The target is ribosome-binding factor A from Fulvivirgaceae, possibly a single domain of it: MNESKRQQKFSKLIQKDLSEIFHKDKHGIFGSALVTIAAVKMTPDLSVARVYLSMFLDDKEKMLDKITDHKSEIRRDLGNKIAKQVRIVPDLEFYIDEIEERAARIDKIISELNIPPAEEDED

The starting binder is a nanobody (VHH): QVQLQESGGGLVQAGGSLRLSCAVSGITFSIAILYWYRQAPGKQRELVAIIYPFDKTAYADSAKGRFTISRDNTKNTVYLQMDNLKPEDTAVYYCNARELVDFYWGQGTQVTVSS

Here is the predicted structure of the unmutated complex.
Amino acid sequence: MNESKRQQKFSKLIQKDLSEIFHKDKHGIFGSALVTIAAVKMTPDLSVARVYLSMFLDDKEKMLDKITDHKSEIRRDLGNKIAKQVRIVPDLEFYIDEIEERAARIDKIISELNIPPAEEDED
Amino acid sequence: QVQLQESGGGLVQAGGSLRLSCAVSGITFSIAILYWYRQAPGKQRELVAIIYPFDKTAYADSAKGRFTISRDNTKNTVYLQMDNLKPEDTAVYYCNARELVDFYWGQGTQVTVSS
Repeated sequence: MNESKRQQKFSKLIQKDLSEIFHKDKHGIFGSALVTIAAVKMTPDLSVARVYLSMFLDDKEKMLDKITDHKSEIRRDLGNKIAKQVRIVPDLEFYIDEIEERAARIDKIISELNIPPAEEDED
Repeated sequence: QVQLQESGGGLVQAGGSLRLSCAVSGITFSIAILYWYRQAPGKQRELVAIIYPFDKTAYADSAKGRFTISRDNTKNTVYLQMDNLKPEDTAVYYCNARELVDFYWGQGTQVTVSS
């Protein structure tokens, strides 16, 4: 639908600009930790960006709390990047991404059946 | 519409090198997370390397120091440079791309390392 395509386009924009913000890390949030944006999902009214984080570190919940504590600074930086393209900068919600772990489990199950994964291995 | 096409596999002697390529179309490559996996006969598929946006990388222990993942966003291509190859590196190598919540797989390319 047009709304779904609009959400997808906005999700890609937000993910691209947030990825650059996280890469620069001008507020020193991540230090040497590998933290990346795995996905962004917009709410239907485009008012909230749900940001799913991929982290390669031991205490993901502690890092999630730290990132959330810097939400206002991150949102301000996002607003500076997208102000010319949008009327309202979305609010940010941060989550730990678990989809990559599910994909690994699915691949293990497929391998145990001794069958290569199909392009259509959805539920 | 989304296509991942691996190339660069083949037969090589131990100690040799190969460079795998995976050309990706139909996604926004610059935000994608790219993976190389491999599967040897009779073994489970295993992750080899990951490359995130802005060239952040992670490697399996078996690949560290010998393999290098890289990406070229102007060509929508991810690479795996494999140096000092060993017979145990023999496997089908698969390219995998993630865009948002979706994952896409290539068909694989065979790498065979002879003694």

The site spans the target's helical face from Q8 to H23, strand and loop residues around L34 to K41 and Y52 to F56, and the stretch from D97 to S111. Numbering is sequential along each chain, without an antibody scheme. Mutations are always in the binder, and target residues are identified as such. Every structure, and every effect of a sequence change, is computed rather than measured.

## Position 28 in CDR1

Binder T28 only grazes target K12. Does T28E favour predicted binding or disfavour it?

It favours it, and this variant becomes the best design so far. The pose shifts, and E28 lies in light contact with target K12 and K16. A negative charge near two lysines probably helps, even without close packing.

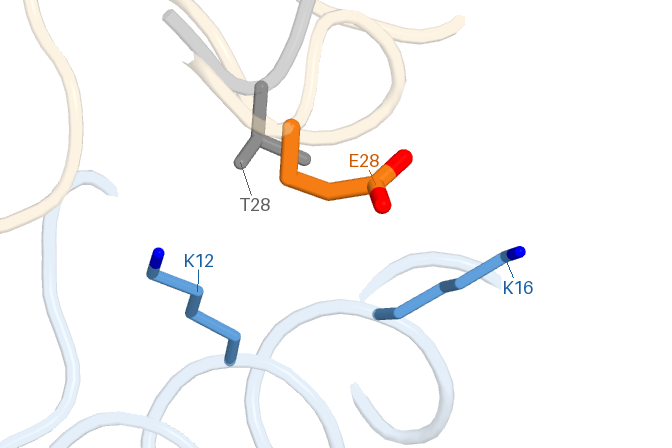
T28E beside target K12 and K16, with the old side chain gray, the new one orange and target residues blue. Throughout, dashed lines are the polar contacts of just the one model drawn; the text goes by what most predictions agree on, which may be fewer bonds.

## Positions 35, 59 and 98

Binder Y35 hydrogen-bonds to and rests against target E100, Y59 brushes target I110 and E112, and R98 lies on target A38 while forming a salt bridge with D97. Suppose someone claims that Y35Q, Y59W and R98I together improve predicted binding. Agree or disagree?

Disagree; it is far worse, and the model cannot place the binder reliably. Losing the salt bridge and the tyrosine's bond may both matter, but their effects cannot be separated.

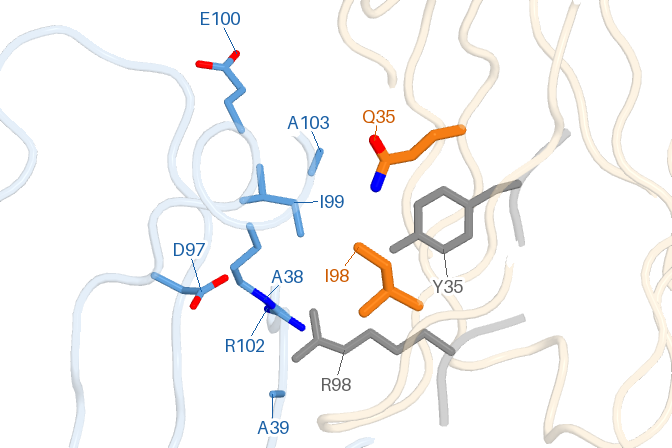
R98I and Y35Q, with target residues including A38, D97 and E100.

## Position 54 in CDR2

Binder F54 sits against target S19, E20 and H23. Would the F54K variant be expected to bind more weakly than the best design so far, or more strongly?

Much more weakly. In a shifted pose, K54 forms a salt bridge with target E20 and keeps H23, but loses S19. An exposed charge pair apparently cannot replace a broad ring lying on this helix.

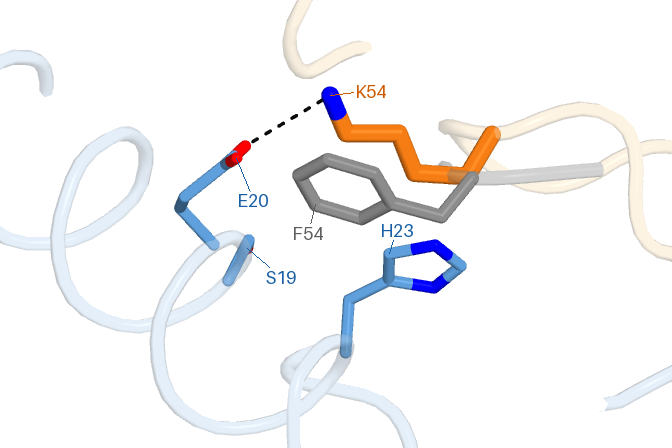
F54K with target S19, E20 and H23.

## Positions 54, 99 and 101

Binder F54 covers target S19, E20 and H23, E99 forms a salt bridge with target K12, and V101 skims target A39 and K41. Do F54Y, E99P and V101I favour modelled binding or disfavour it?

They strongly disfavour it. Y54 keeps the ring's contacts, but P99 loses the salt bridge and I101 only brushes target I99. The pose moves, and binder I31, Y52 and L100 lose contacts too. Proline, which removes a charge and constrains CDR3, is a plausible but unproven cause.

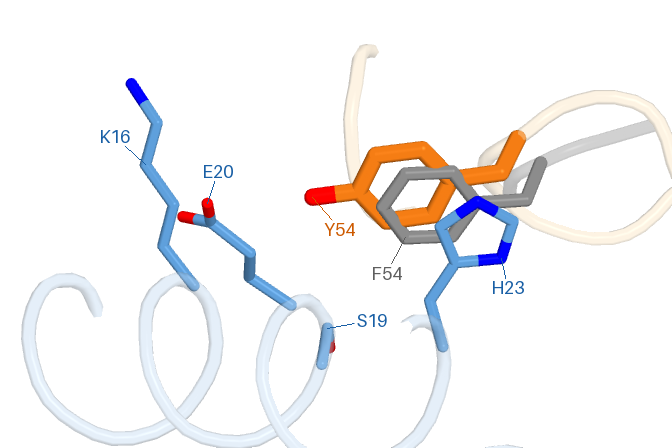
F54Y with target K16, S19, E20 and H23.

## Positions 28, 52 and 54

Binder E28 lies near target K12 and K16, Y52 rests on target T36 and F56 and hydrogen-bonds to E100, and F54 covers target S19, E20 and H23. The variant with E28T, Y52D and F54K is said to improve on the best design so far. Should the prediction agree?

No; it comes out far worse, with no dependable pose. The variant undoes a helpful mutation and repeats a harmful one. Aspartate may also be repelled by target E100.

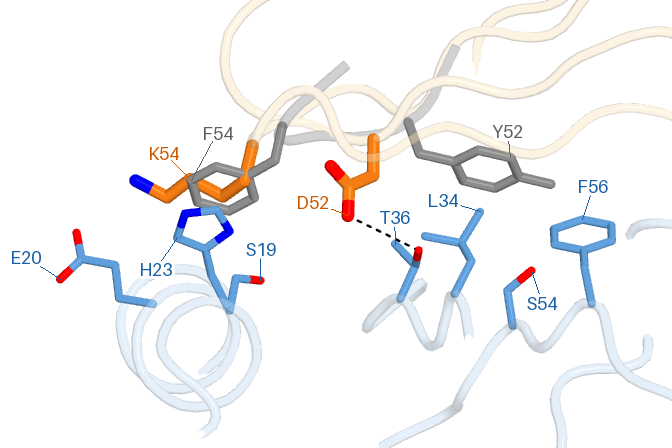
Y52D and F54K, with target residues including S19, E20, H23, T36 and F56.

## Position 35 in CDR1

Binder Y35 both touches and hydrogen-bonds to target E100. Is the Y35N variant predicted to bind more weakly or more strongly?

Far more weakly. N35 makes no lasting contact with the target. Asparagine can donate a hydrogen bond, but it is probably too short to do so here.

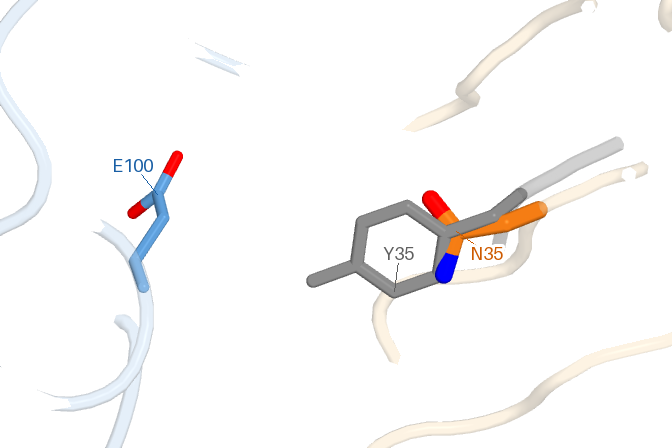
Y35N with target E100.

## Position 52 in CDR2

Binder Y52 lies against target T36 and F56 and hydrogen-bonds to E100. Does Y52I favour computed binding or disfavour it?

It disfavours it heavily. I52 meets target L34 and T36, and the shifted binder gains contacts elsewhere, though R98 leaves target A38. The bond from position 52 to target E100 is gone, suggesting that hydrophobic bulk cannot stand in for tyrosine's ring and hydroxyl.

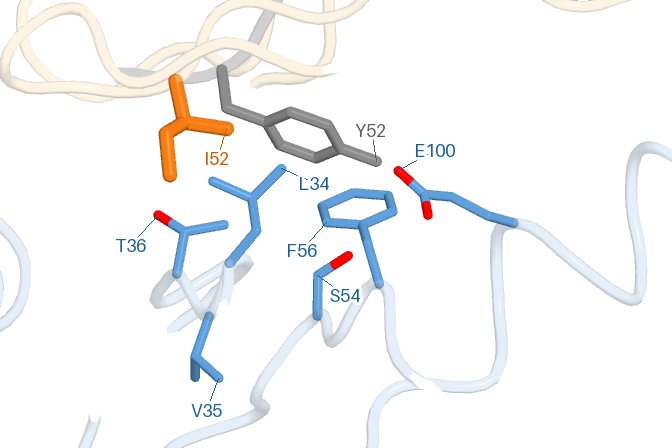
Y52I, with target residues including L34, T36, F56 and E100.

## Position 28 again

Binder E28 makes only light contact with target K12 and K16. One might claim that E28I improves predicted binding. Agree or disagree?

Disagree; it is much worse, even though I28 settles more closely against target K12. Since glutamate beats both threonine and isoleucine, charge seems to matter more here than packing.

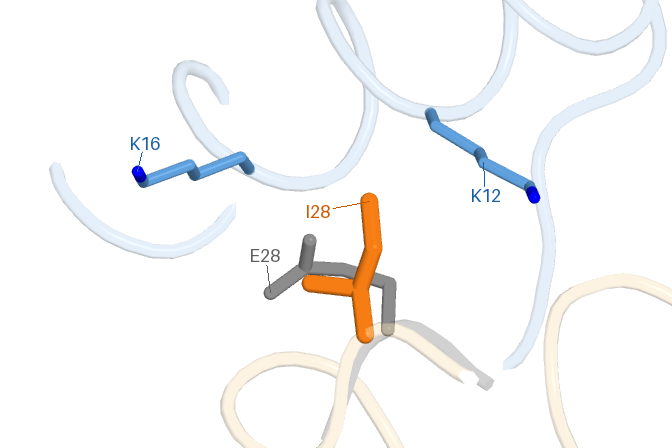
E28I with target K12 and K16.

## Positions 28, 101 and 103

Binder E28 is near target K12 and K16, V101 skims target A39 and K41, and F103 rests on target I99. With E28T, V101A and F103R, is binding expected to be weaker or stronger?

Far weaker. T28, A101 and R103 merely graze target K12, K41 and I99, respectively. The lost negative charge and poorer hydrophobic cover could both contribute.

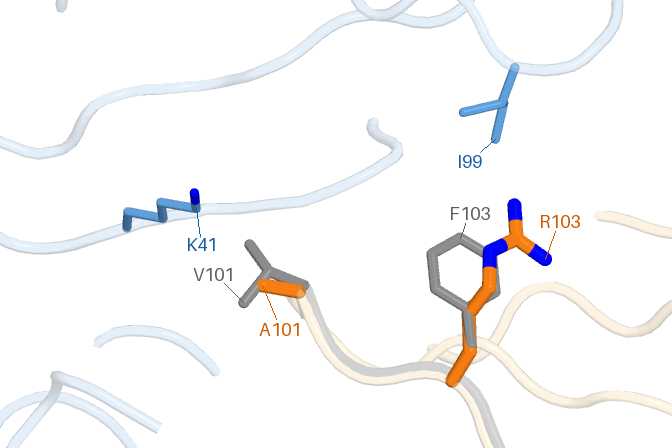
V101A and F103R with target K41 and I99, the old binder laid onto the new pose.

## Positions 53, 54 and 101

Binder P53 just reaches target T36, F54 covers target S19, E20 and H23, and V101 skims target A39 and K41. Do P53L, F54Y and V101L favour predicted binding or disfavour it?

They favour it, and all three are carried forward. L53 lies against target S19, Y54 keeps the ring's contacts, and L101 reaches target M1, A39 and K41. As the pose adjusts, binder Y52 gains a hydrogen bond to target S54 and binder K56 meets target H23, while binder I31 leaves target Q15. The leucines may fill space better, though no single mutation can take the credit.

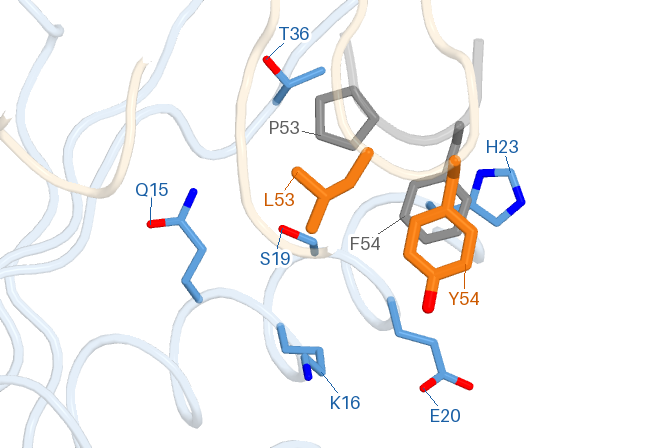
F54Y and P53L, with target residues including S19, E20, H23 and T36.

## Positions 50, 52 and 54

Binder I50 brushes target F56 and E100. Binder Y52 touches target T36, S54 and F56 and hydrogen-bonds to S54 and E100, while binder Y54 covers target S19, E20 and H23. Suppose I50F, Y52G and Y54N are claimed to improve modelled binding. Agree or disagree?

Disagree; it falls sharply. In a shifted pose, F50 takes up target T36 and F56, but G52 holds nothing steadily and N54 keeps only target H23. Binder Y35 also loses its bond to target E100. One new ring seems unable to replace both tyrosines.

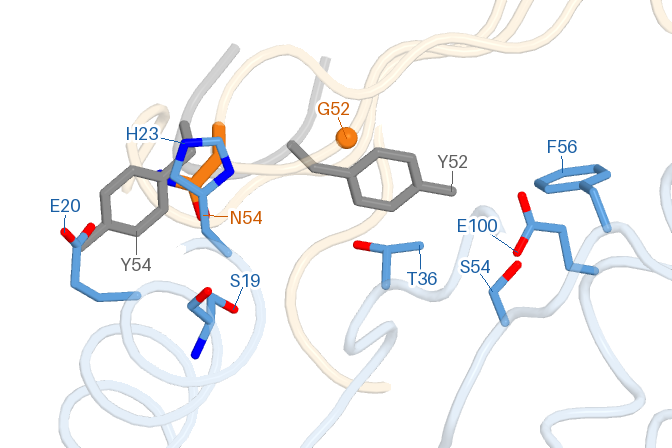
Y54N and Y52G, with target residues including H23, T36, S54, F56 and E100.

## Position 103 in CDR3

Binder F103 rests on target I99. Would the F103M variant be predicted to bind more weakly than the best design so far, or more strongly?

More strongly, so M103 is kept. It contacts target I99, E100 and A103. The pose shifts, bringing binder Y37 onto target A104 and binder I50 onto target F56, while binder K56 leaves target T36. A flexible hydrophobic chain probably follows this helix better than a rigid ring.

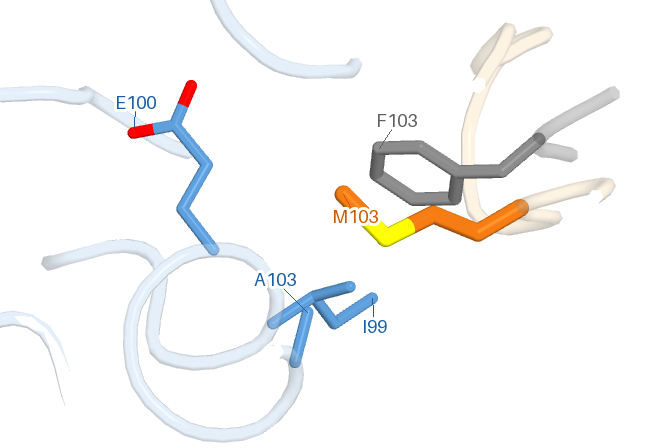
F103M with target I99, E100 and A103.

## Positions 35, 54 and 56

Binder Y35 touches and hydrogen-bonds to target E100. Binder Y54 covers target S19, E20 and H23 and now bonds to the K16 backbone, while binder K56 lies on target H23 and L34. Do Y35H, Y54N and K56S favour computed binding or disfavour it?

They disfavour it by a wide margin. H35 keeps the hydrogen bond without the packing, N54 retains only target H23, and S56 grazes target L34. Binder Y52 also loses its bond to target E100. New polar contacts form elsewhere, but apparently cannot offset the smaller side chains.

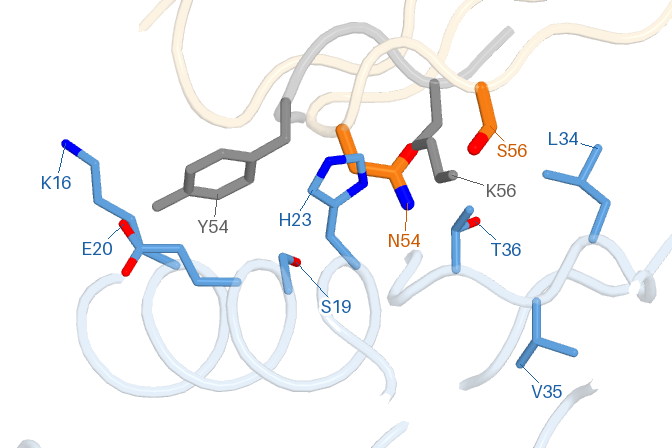
Y54N and K56S, with target residues including K16, S19, E20, H23 and L34.

## Position 53 in CDR2

Binder L53 sits against target S19. The L53G variant is said to be a better predicted binder than the best design so far. Agree or disagree?

Disagree; it is worse. G53 has no consistent target contact. This suggests that leucine's packing is useful, although glycine may also loosen the loop.

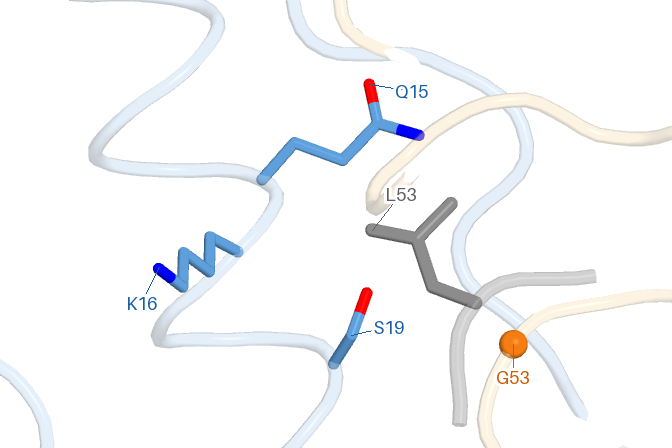
L53G with target Q15, K16 and S19.

## Positions 50, 52 and 98

Binder I50 touches target F56, and binder Y52 rests on target T36, S54 and E100, hydrogen-bonding to the last two. Binder R98 lies on target A38 and I99 and pairs with D97. Should I50N, Y52W and R98Q make predicted binding weaker or stronger?

Much weaker, and no trustworthy pose emerges. Tryptophan lacks tyrosine's hydroxyl, glutamine lacks arginine's charge, and asparagine is polar beside target F56. Any of these could be responsible.

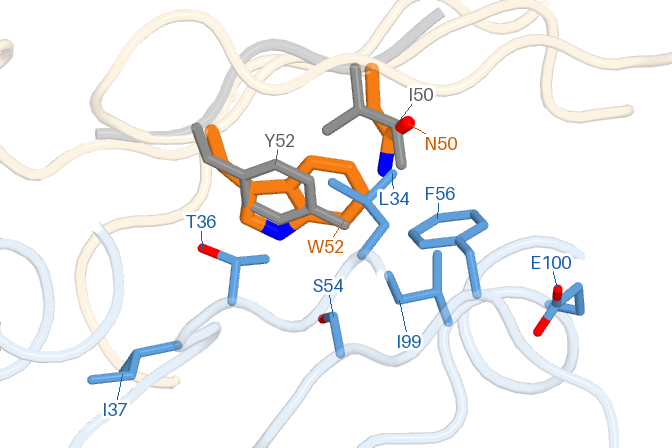
Y52W and I50N, with target residues including T36, S54, F56 and E100.

## Positions 52, 56 and 98

Binder Y52 bonds to target S54 and E100, binder K56 lies on target H23 and L34, and R98 pairs with target D97. Do Y52T, K56S and R98M favour modelled binding or disfavour it?

They greatly disfavour it, leaving the binder's placement uncertain. Threonine probably cannot reach as far as tyrosine, and methionine cannot form a salt bridge, but there are no reliable contacts to confirm either explanation.

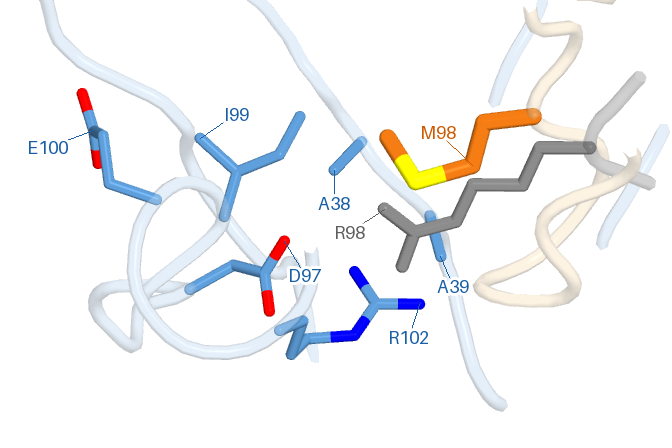
R98M, with target residues including A38, D97 and I99.

## Positions 33, 56 and 100

Binder I33 touches target A38, binder K56 lies on target H23 and L34, and L100 rests against target S11 and K12. Suppose I33T, K56V and L100G are claimed to improve predicted binding. Agree or disagree?

Disagree; it is worse. T33 loses steady contact, V56 keeps only target H23, and G100 just brushes target A38 and A39. Binder E99 also stops packing against target K12. Reduced packing probably outweighs a new hydrogen bond from binder R45 to the backbone of target A103.

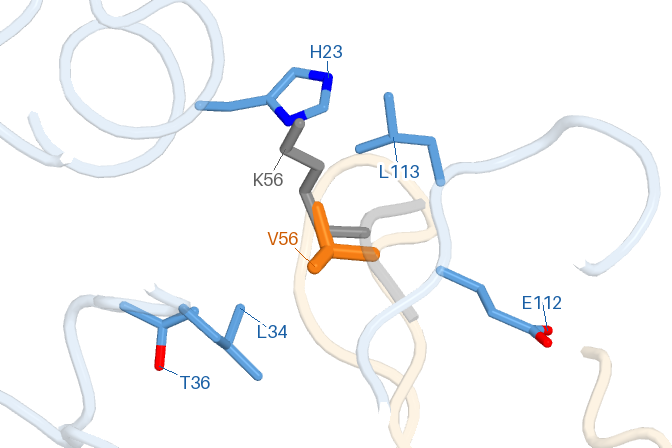
K56V, with target residues including H23, L34 and T36.

## What the target wants

The best design overall carries T28E, P53L, F54Y, V101L and F103M. It has a confidently modelled interface and is predicted to bind far better than the start.

Its sequence is: QVQLQESGGGLVQAGGSLRLSCAVSGIEFSIAILYWYRQAPGKQRELVAIIYLYDKTAYADSAKGRFTISRDNTKNTVYLQMDNLKPEDTAVYYCNARELLDMYWGQGTQVTVSS

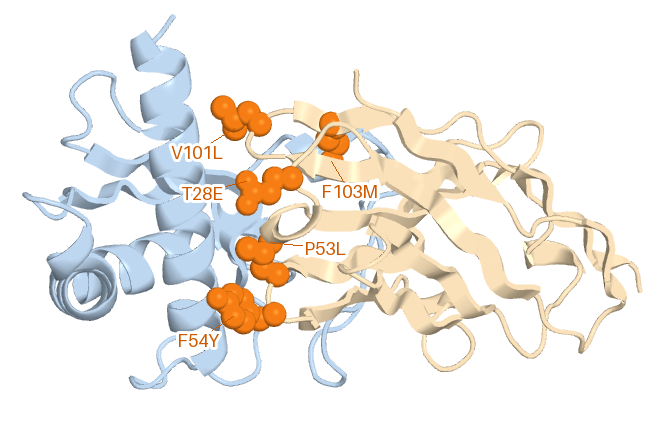
The whole final complex, with the target pale blue, the binder pale orange and side chains that differ from the start as orange spheres.

The predictions favour tyrosines at binder positions 35 and 52, both hydrogen-bonding to target E100, with the latter also bonding to target S54. They favour an aromatic ring at binder 54, across target S19, E20 and H23, and leucine beside it at 53.

Charge is best matched to the target: binder E28 and E99 both end up in salt bridges with target K12, and binder R98 pairs with target D97. Of these, only position 28 is tested alone. In CDR3, the predictions favour flexible, hydrophobic methionine at 103 against target I99 and A103. Leucines at binder 100 and 101 add packing, though their support comes only from combined mutations.

The changes to avoid, on these predictions, are shortening the interface tyrosines, trading the ring at 54 for lysine, removing the charge at 28, and stripping packing side chains down to glycine.